Interviewer: On fungal cofilin, an actin-binding protein, this site mixes greasy side chains with charges of both signs. How does a binder cover the former while accommodating the latter?

Target: MLSPASASQHSAQPGAQIGRTSHTPATESQPVPLPSPASEGRRVQVNSQCLDSFQELKLGKKTKYIVFKLSADNTQIEVEKTSPSASYDDFLNDLPPNSPRYAVYDFEYEKDGGKRNKICFYAWSPDEAKIKEKMLYASSKDALRRSLVGVANEIQGTDSSEVAYDEVLDKISRGTS

Starting minibinder: MRLTKEELEEFFDQLFRQFLRRLDENRGDDRDEIEEILEKMLELFERYERYFDDDDDDDDDDD

Designer: It starts with two helices. The binder's Phe16, Met41, Leu42 and Phe45 gather around cofilin's Met135, with salt bridges nearby. All structures and binding effects here are computed, not measured, and may be mistaken. Each design is compared with the best so far, the reference.

Interviewer: What verdict would you give Met41His for binding cofilin?

Designer: Unfavourable; predicted binding goes down. Methionine in the binder's second helix rests against cofilin's Met135. Histidine only grazes it, and the pose shifts. A rigid, polar ring probably suits this greasy neighbour less well.

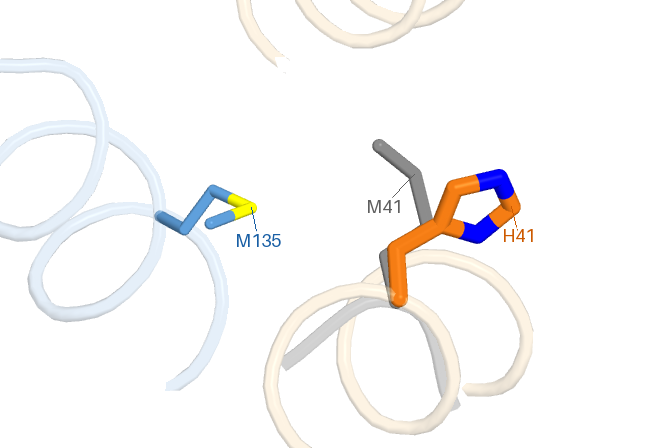
Met41His near cofilin's Met135, with the old binder overlaid on the new pose, the old side chain gray, the new orange and target residues blue. In every panel, a dashed line is a polar contact in that particular model; a bond that most other predictions lack is treated as absent in the text.

Interviewer: If we introduced Phe45Ile, should we expect the binder to improve?

Designer: No, expect a decline. Phenylalanine, also in the second helix, spans cofilin's Ile131, Lys132 and Met135. Isoleucine loses Lys132, as does the packing from the binder's Glu49. A broad ring may cover the lysine's hydrocarbon stem better.

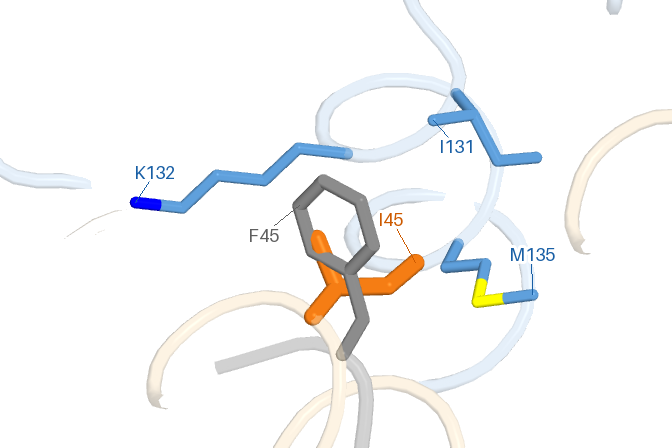
Phe45Ile with cofilin's Ile131, Lys132 and Met135.

Interviewer: True or false: Glu46Gln binds less tightly than the reference.

Designer: True, it is predicted to bind less tightly. Glutamate forms a salt bridge with Arg42 in a cofilin loop, whereas neutral glutamine merely brushes the target's Lys132. The shapes are similar, so charge probably matters.

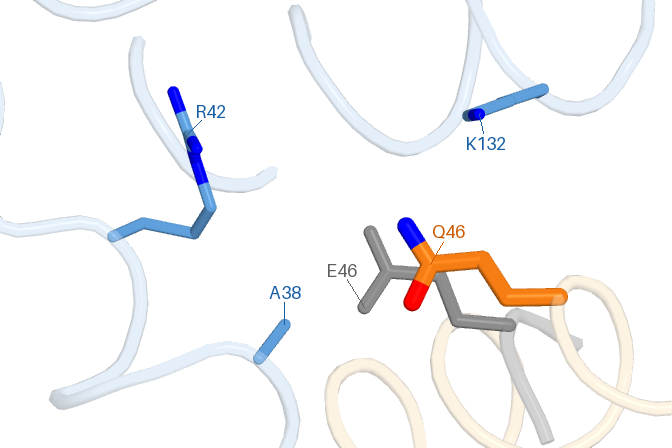
Glu46Gln with cofilin's Arg42 and Lys132.

Interviewer: What happens to binding when the binder carries Asp13Leu?

Designer: Predicted binding deteriorates sharply. Aspartate in the first helix lies against cofilin's Ile131 and pairs with its Lys134. With leucine, the complex cannot be placed reliably. The salt bridge, which leucine cannot make, may be an anchor.

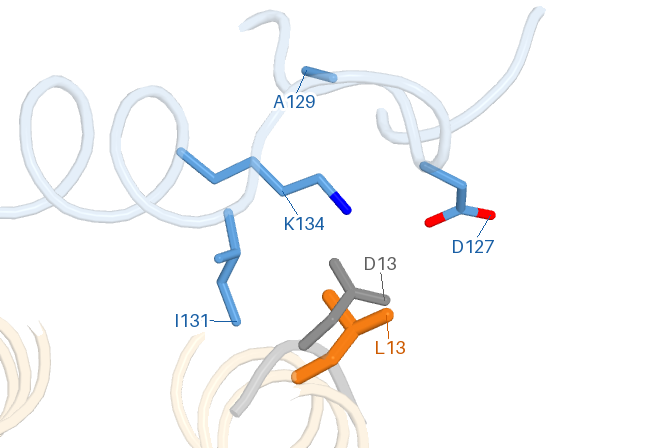
Asp13Leu with cofilin's Ile131 and Lys134.

Interviewer: Tell me if Glu35Met compromises binding.

Designer: It doesn't; it strengthens predicted binding. Glutamate in the second helix sits near cofilin's Asp142, another negative charge. Methionine lightly touches Ala138, Ser139 and Asp142 there, so relief of repulsion seems likelier than packing as the cause. Although the binder's Arg31 loses its salt bridge to cofilin's Glu154, this design becomes the reference.

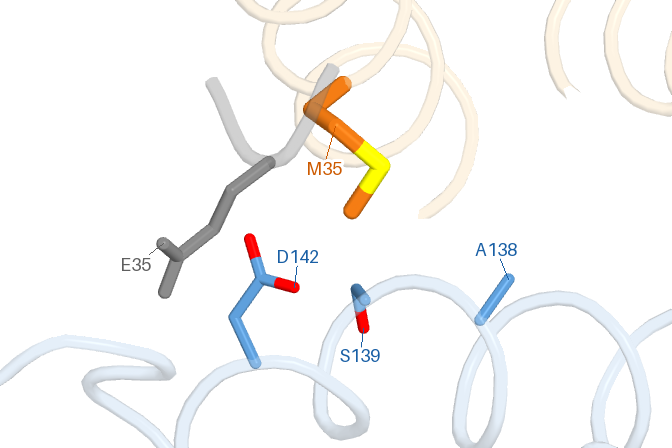
Glu35Met with cofilin's Ala138, Ser139 and Asp142.

Interviewer: What is your verdict on Glu43Asp?

Designer: Unfavourable; computed binding falls. Glutamate has no stable partner on the target, while aspartate gains a salt bridge to cofilin's Arg42. However, the binder's Glu49 stops packing against cofilin's Lys132. That loss, or aspartate's poorer fit in helices, may outweigh the gain.

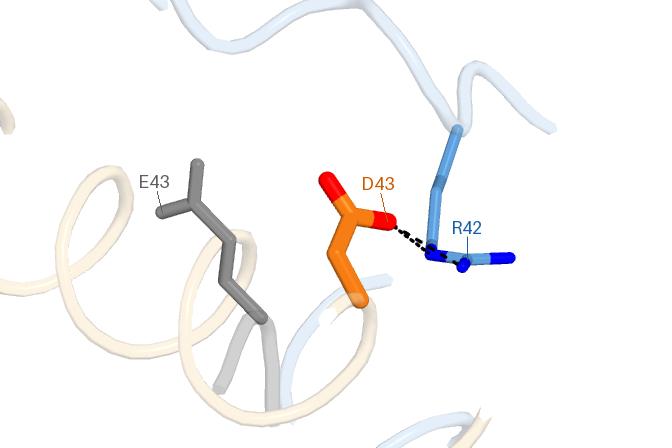
Glu43Asp with cofilin's Arg42.

Interviewer: Should we expect Tyr51Leu to improve the binder?

Designer: No, expect weaker binding. Neither side chain, late in the second helix, holds a contact with cofilin. Packing between the binder's Glu49 and cofilin's Lys132 disappears, hinting at an indirect effect, but the contacts leave the cause unclear.

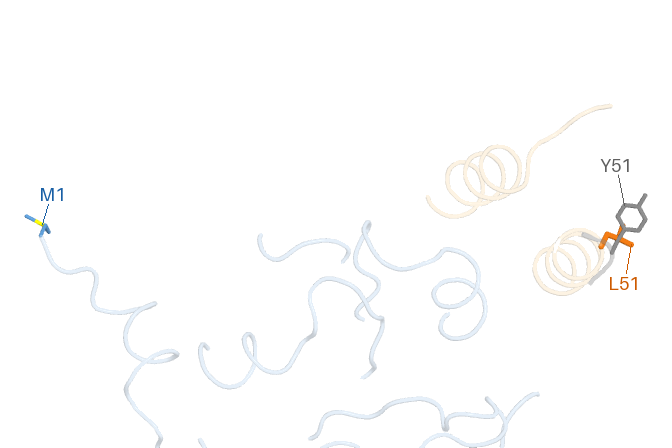
Tyr51Leu with cofilin's Met1.

Interviewer: True or false: Glu39Asn loosens binding relative to the reference.

Designer: True, according to the prediction. Glutamate in the second helix just reaches cofilin's Ser139, and asparagine makes a hydrogen bond to it. That apparent gain does not explain the decline.

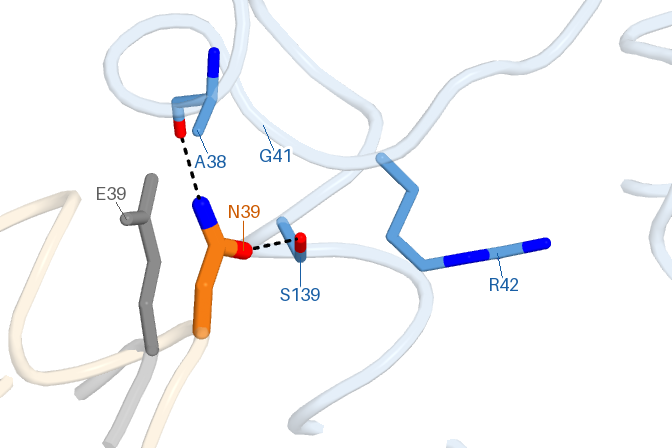
Glu39Asn with cofilin's Arg42 and Ser139.

Interviewer: What happens to binding with Leu20Tyr?

Designer: Binding probably improves. Leucine in the first helix leans on cofilin's Gln156. Tyrosine extends that packing to the target's Ser125, Ala138 and Thr158, hydrogen-bonds to the backbone of Ala123, and makes a backbone hydrogen bond with Gln156. A large ring with a polar tip seems suited to this partly polar surface. The design becomes the reference, with Met35 retained.

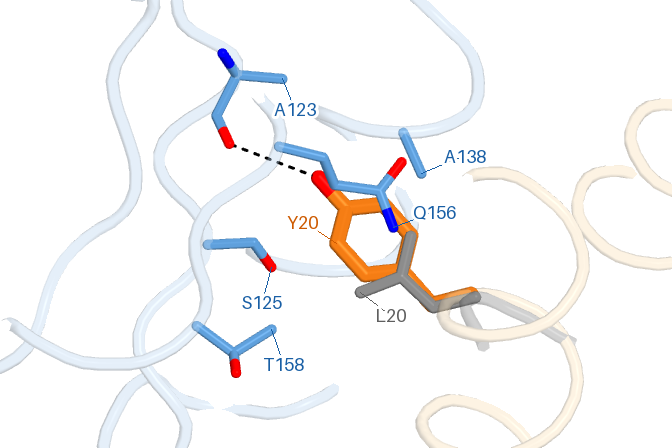
Leu20Tyr with cofilin's Ala123, Ser125, Ala138, Gln156 and Thr158.

Interviewer: Does Tyr20Phe compromise binding?

Designer: Yes, modelled binding is compromised. The ring still meets cofilin's Ser125, Gln156 and Thr158, but the hydrogen bonds and the Ala138 contact are gone. Only the hydroxyl differs, suggesting that it both bonds to the target and seats the ring.

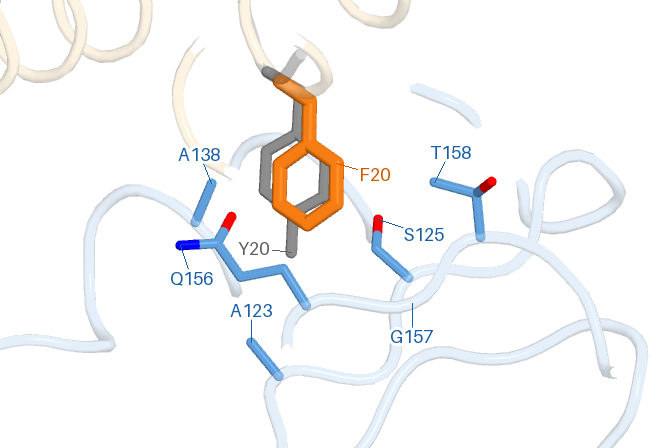
Tyr20Phe with cofilin's Ala123, Ser125, Ala138, Gln156 and Thr158.

Interviewer: What verdict would you give Arg31Phe?

Designer: Very unfavourable; predicted binding drops steeply. In the current reference, this second-helix arginine forms a salt bridge with cofilin's Asp142, despite the positive Lys141 nearby. Phenylalanine finds no lasting contact, so the charge pair appears to be worth more than that repulsion costs.

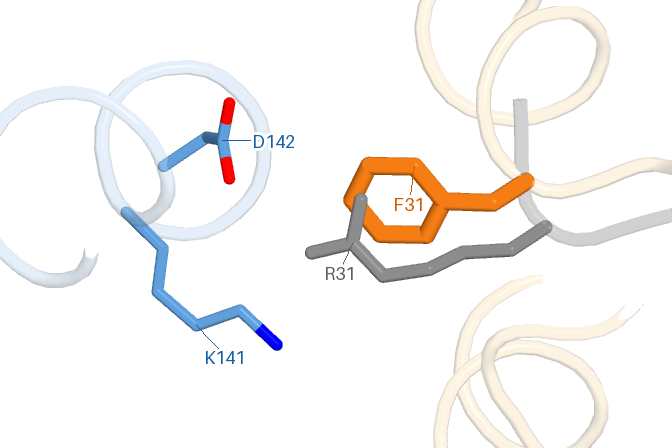
Arg31Phe with cofilin's Lys141 and Asp142.

Interviewer: If we introduced Phe45Tyr, should we expect an improvement?

Designer: No, expect no meaningful change. Tyrosine gives up cofilin's Ile131 but keeps Lys132 and Met135. Set beside isoleucine, this suggests that an aromatic ring reaching Lys132 matters more than touching Ile131. The reference keeps phenylalanine.

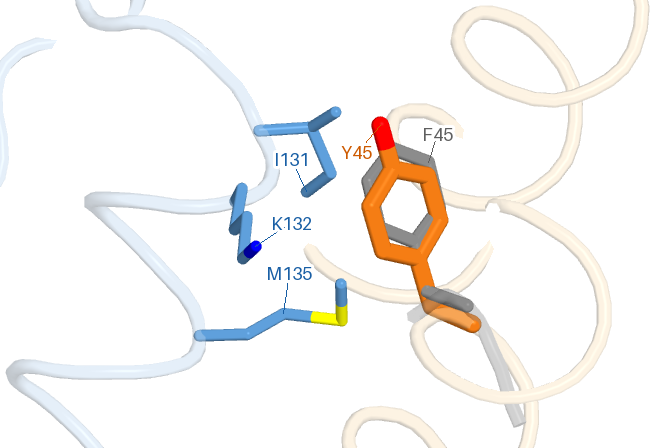
Phe45Tyr with cofilin's Ile131, Lys132 and Met135.

Interviewer: True or false: Tyr20Ser binds less tightly than the reference.

Designer: True, and by a wide predicted margin. Serine keeps none of tyrosine's contacts, including those with cofilin's Ala123 and Gln156. A hydroxyl apparently helps here only when a large side chain carries it to the target.

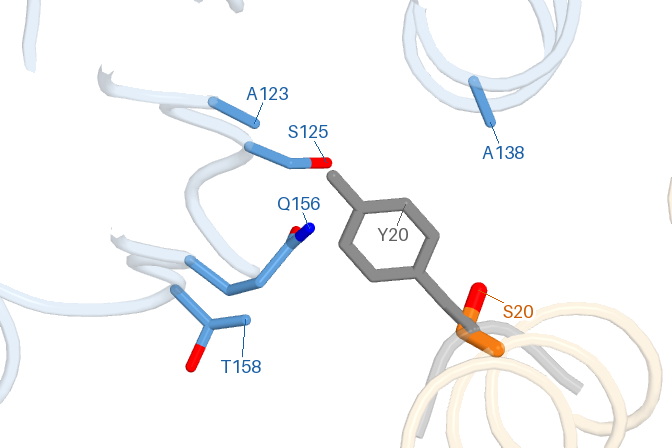
Tyr20Ser with cofilin's Ala123, Ser125, Ala138, Gln156 and Thr158.

Interviewer: What happens when the binder carries Asp32Thr?

Designer: Binding probably stays level. This second-helix aspartate pairs with cofilin's Arg146 in the starting design, but has no regular partner in the reference. Threonine has none either, so there seems little to lose or gain. Aspartate stays.

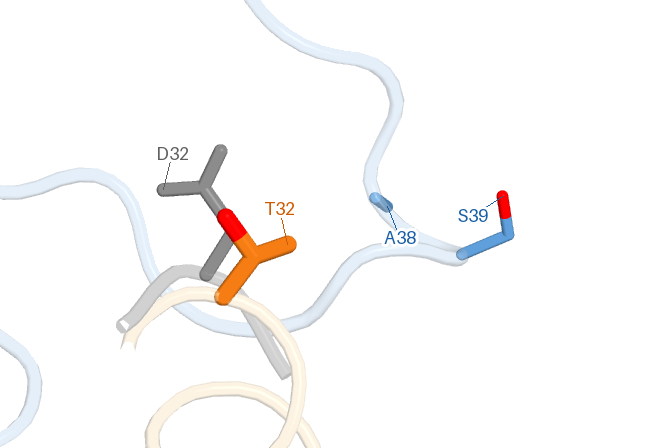
Asp32Thr with cofilin's Ala38 and Ser39.

Interviewer: Tell me if Arg21Leu compromises binding.

Designer: Yes, in the prediction it does. Arginine in the first helix skims cofilin's Gln156, and leucine loses that touch. The binder's Arg17 also stops packing against cofilin's Asp127. The long polar side chain may help settle this edge of the interface.

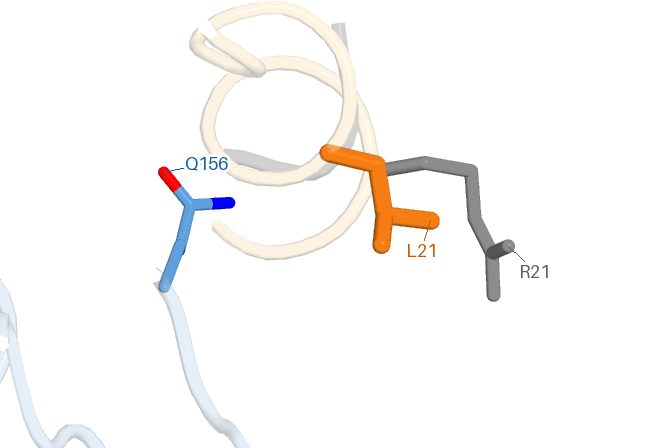
Arg21Leu with cofilin's Gln156.

Interviewer: And your verdict on Phe45Arg?

Designer: Very unfavourable; predicted binding falls heavily. Phenylalanine covers cofilin's Ile131, Lys132 and Met135, while arginine yields no trustworthy pose. A positive charge on a greasy patch beside a lysine is a plausible cause, consistent with the position's apparent preference for uncharged aromatic rings.

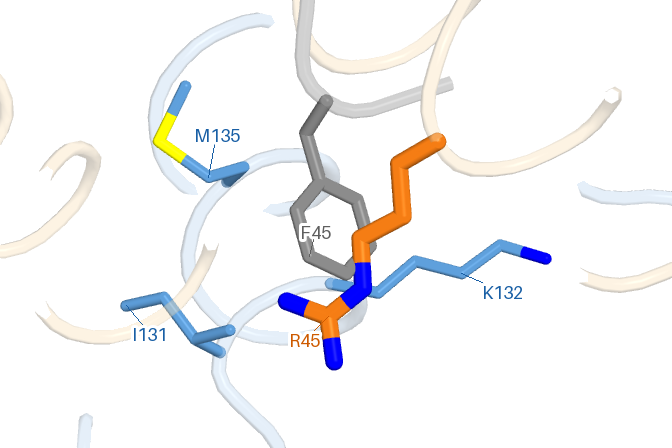
Phe45Arg with cofilin's Ile131, Lys132 and Met135.

Interviewer: Which design comes out best overall?

Designer: The one carrying Glu35Met and Leu20Tyr. It is predicted to bind far better than the start, with a confidently modelled interface.

Final minibinder: MRLTKEELEEFFDQLFRQFYRRLDENRGDDRDEIMEILEKMLELFERYERYFDDDDDDDDDDD

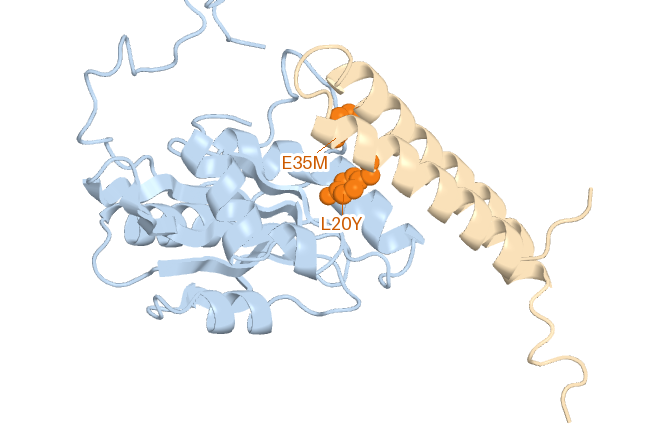
The final complex, with cofilin pale blue, the binder pale orange and the changed side chains at positions 20 and 35 as orange spheres.

Interviewer: So what does this target want from a binder?

Designer: The predictions favour a hydrophobic centre over cofilin's Ile131 and Met135, supplied by the binder's Phe12, Phe16, Met41, Leu42 and an aromatic ring at 45. Of these, only 41 and 45 are probed by replacements. Beside that centre, they favour tyrosine at 20, combining broad packing with a hydroxyl that reaches the backbone of cofilin's Ala123.

Around the edge, they favour complementary charges: the binder's Asp13 against cofilin's Lys134, and the binder's Arg31 with an uncharged Met35 near cofilin's Asp142. The binder's Glu49 pairs with cofilin's Lys132, and Glu46 is worth keeping, although its bridge to cofilin's Arg42 does not persist in the final model.

They disfavour histidine at 41, isoleucine or arginine at 45, a smaller residue at 20, and greasy replacements at 13, 21 or 31. An added salt bridge or hydrogen bond is no guarantee of better predicted binding, as 43 and 39 show, and even a position without target contacts, such as 51, can matter.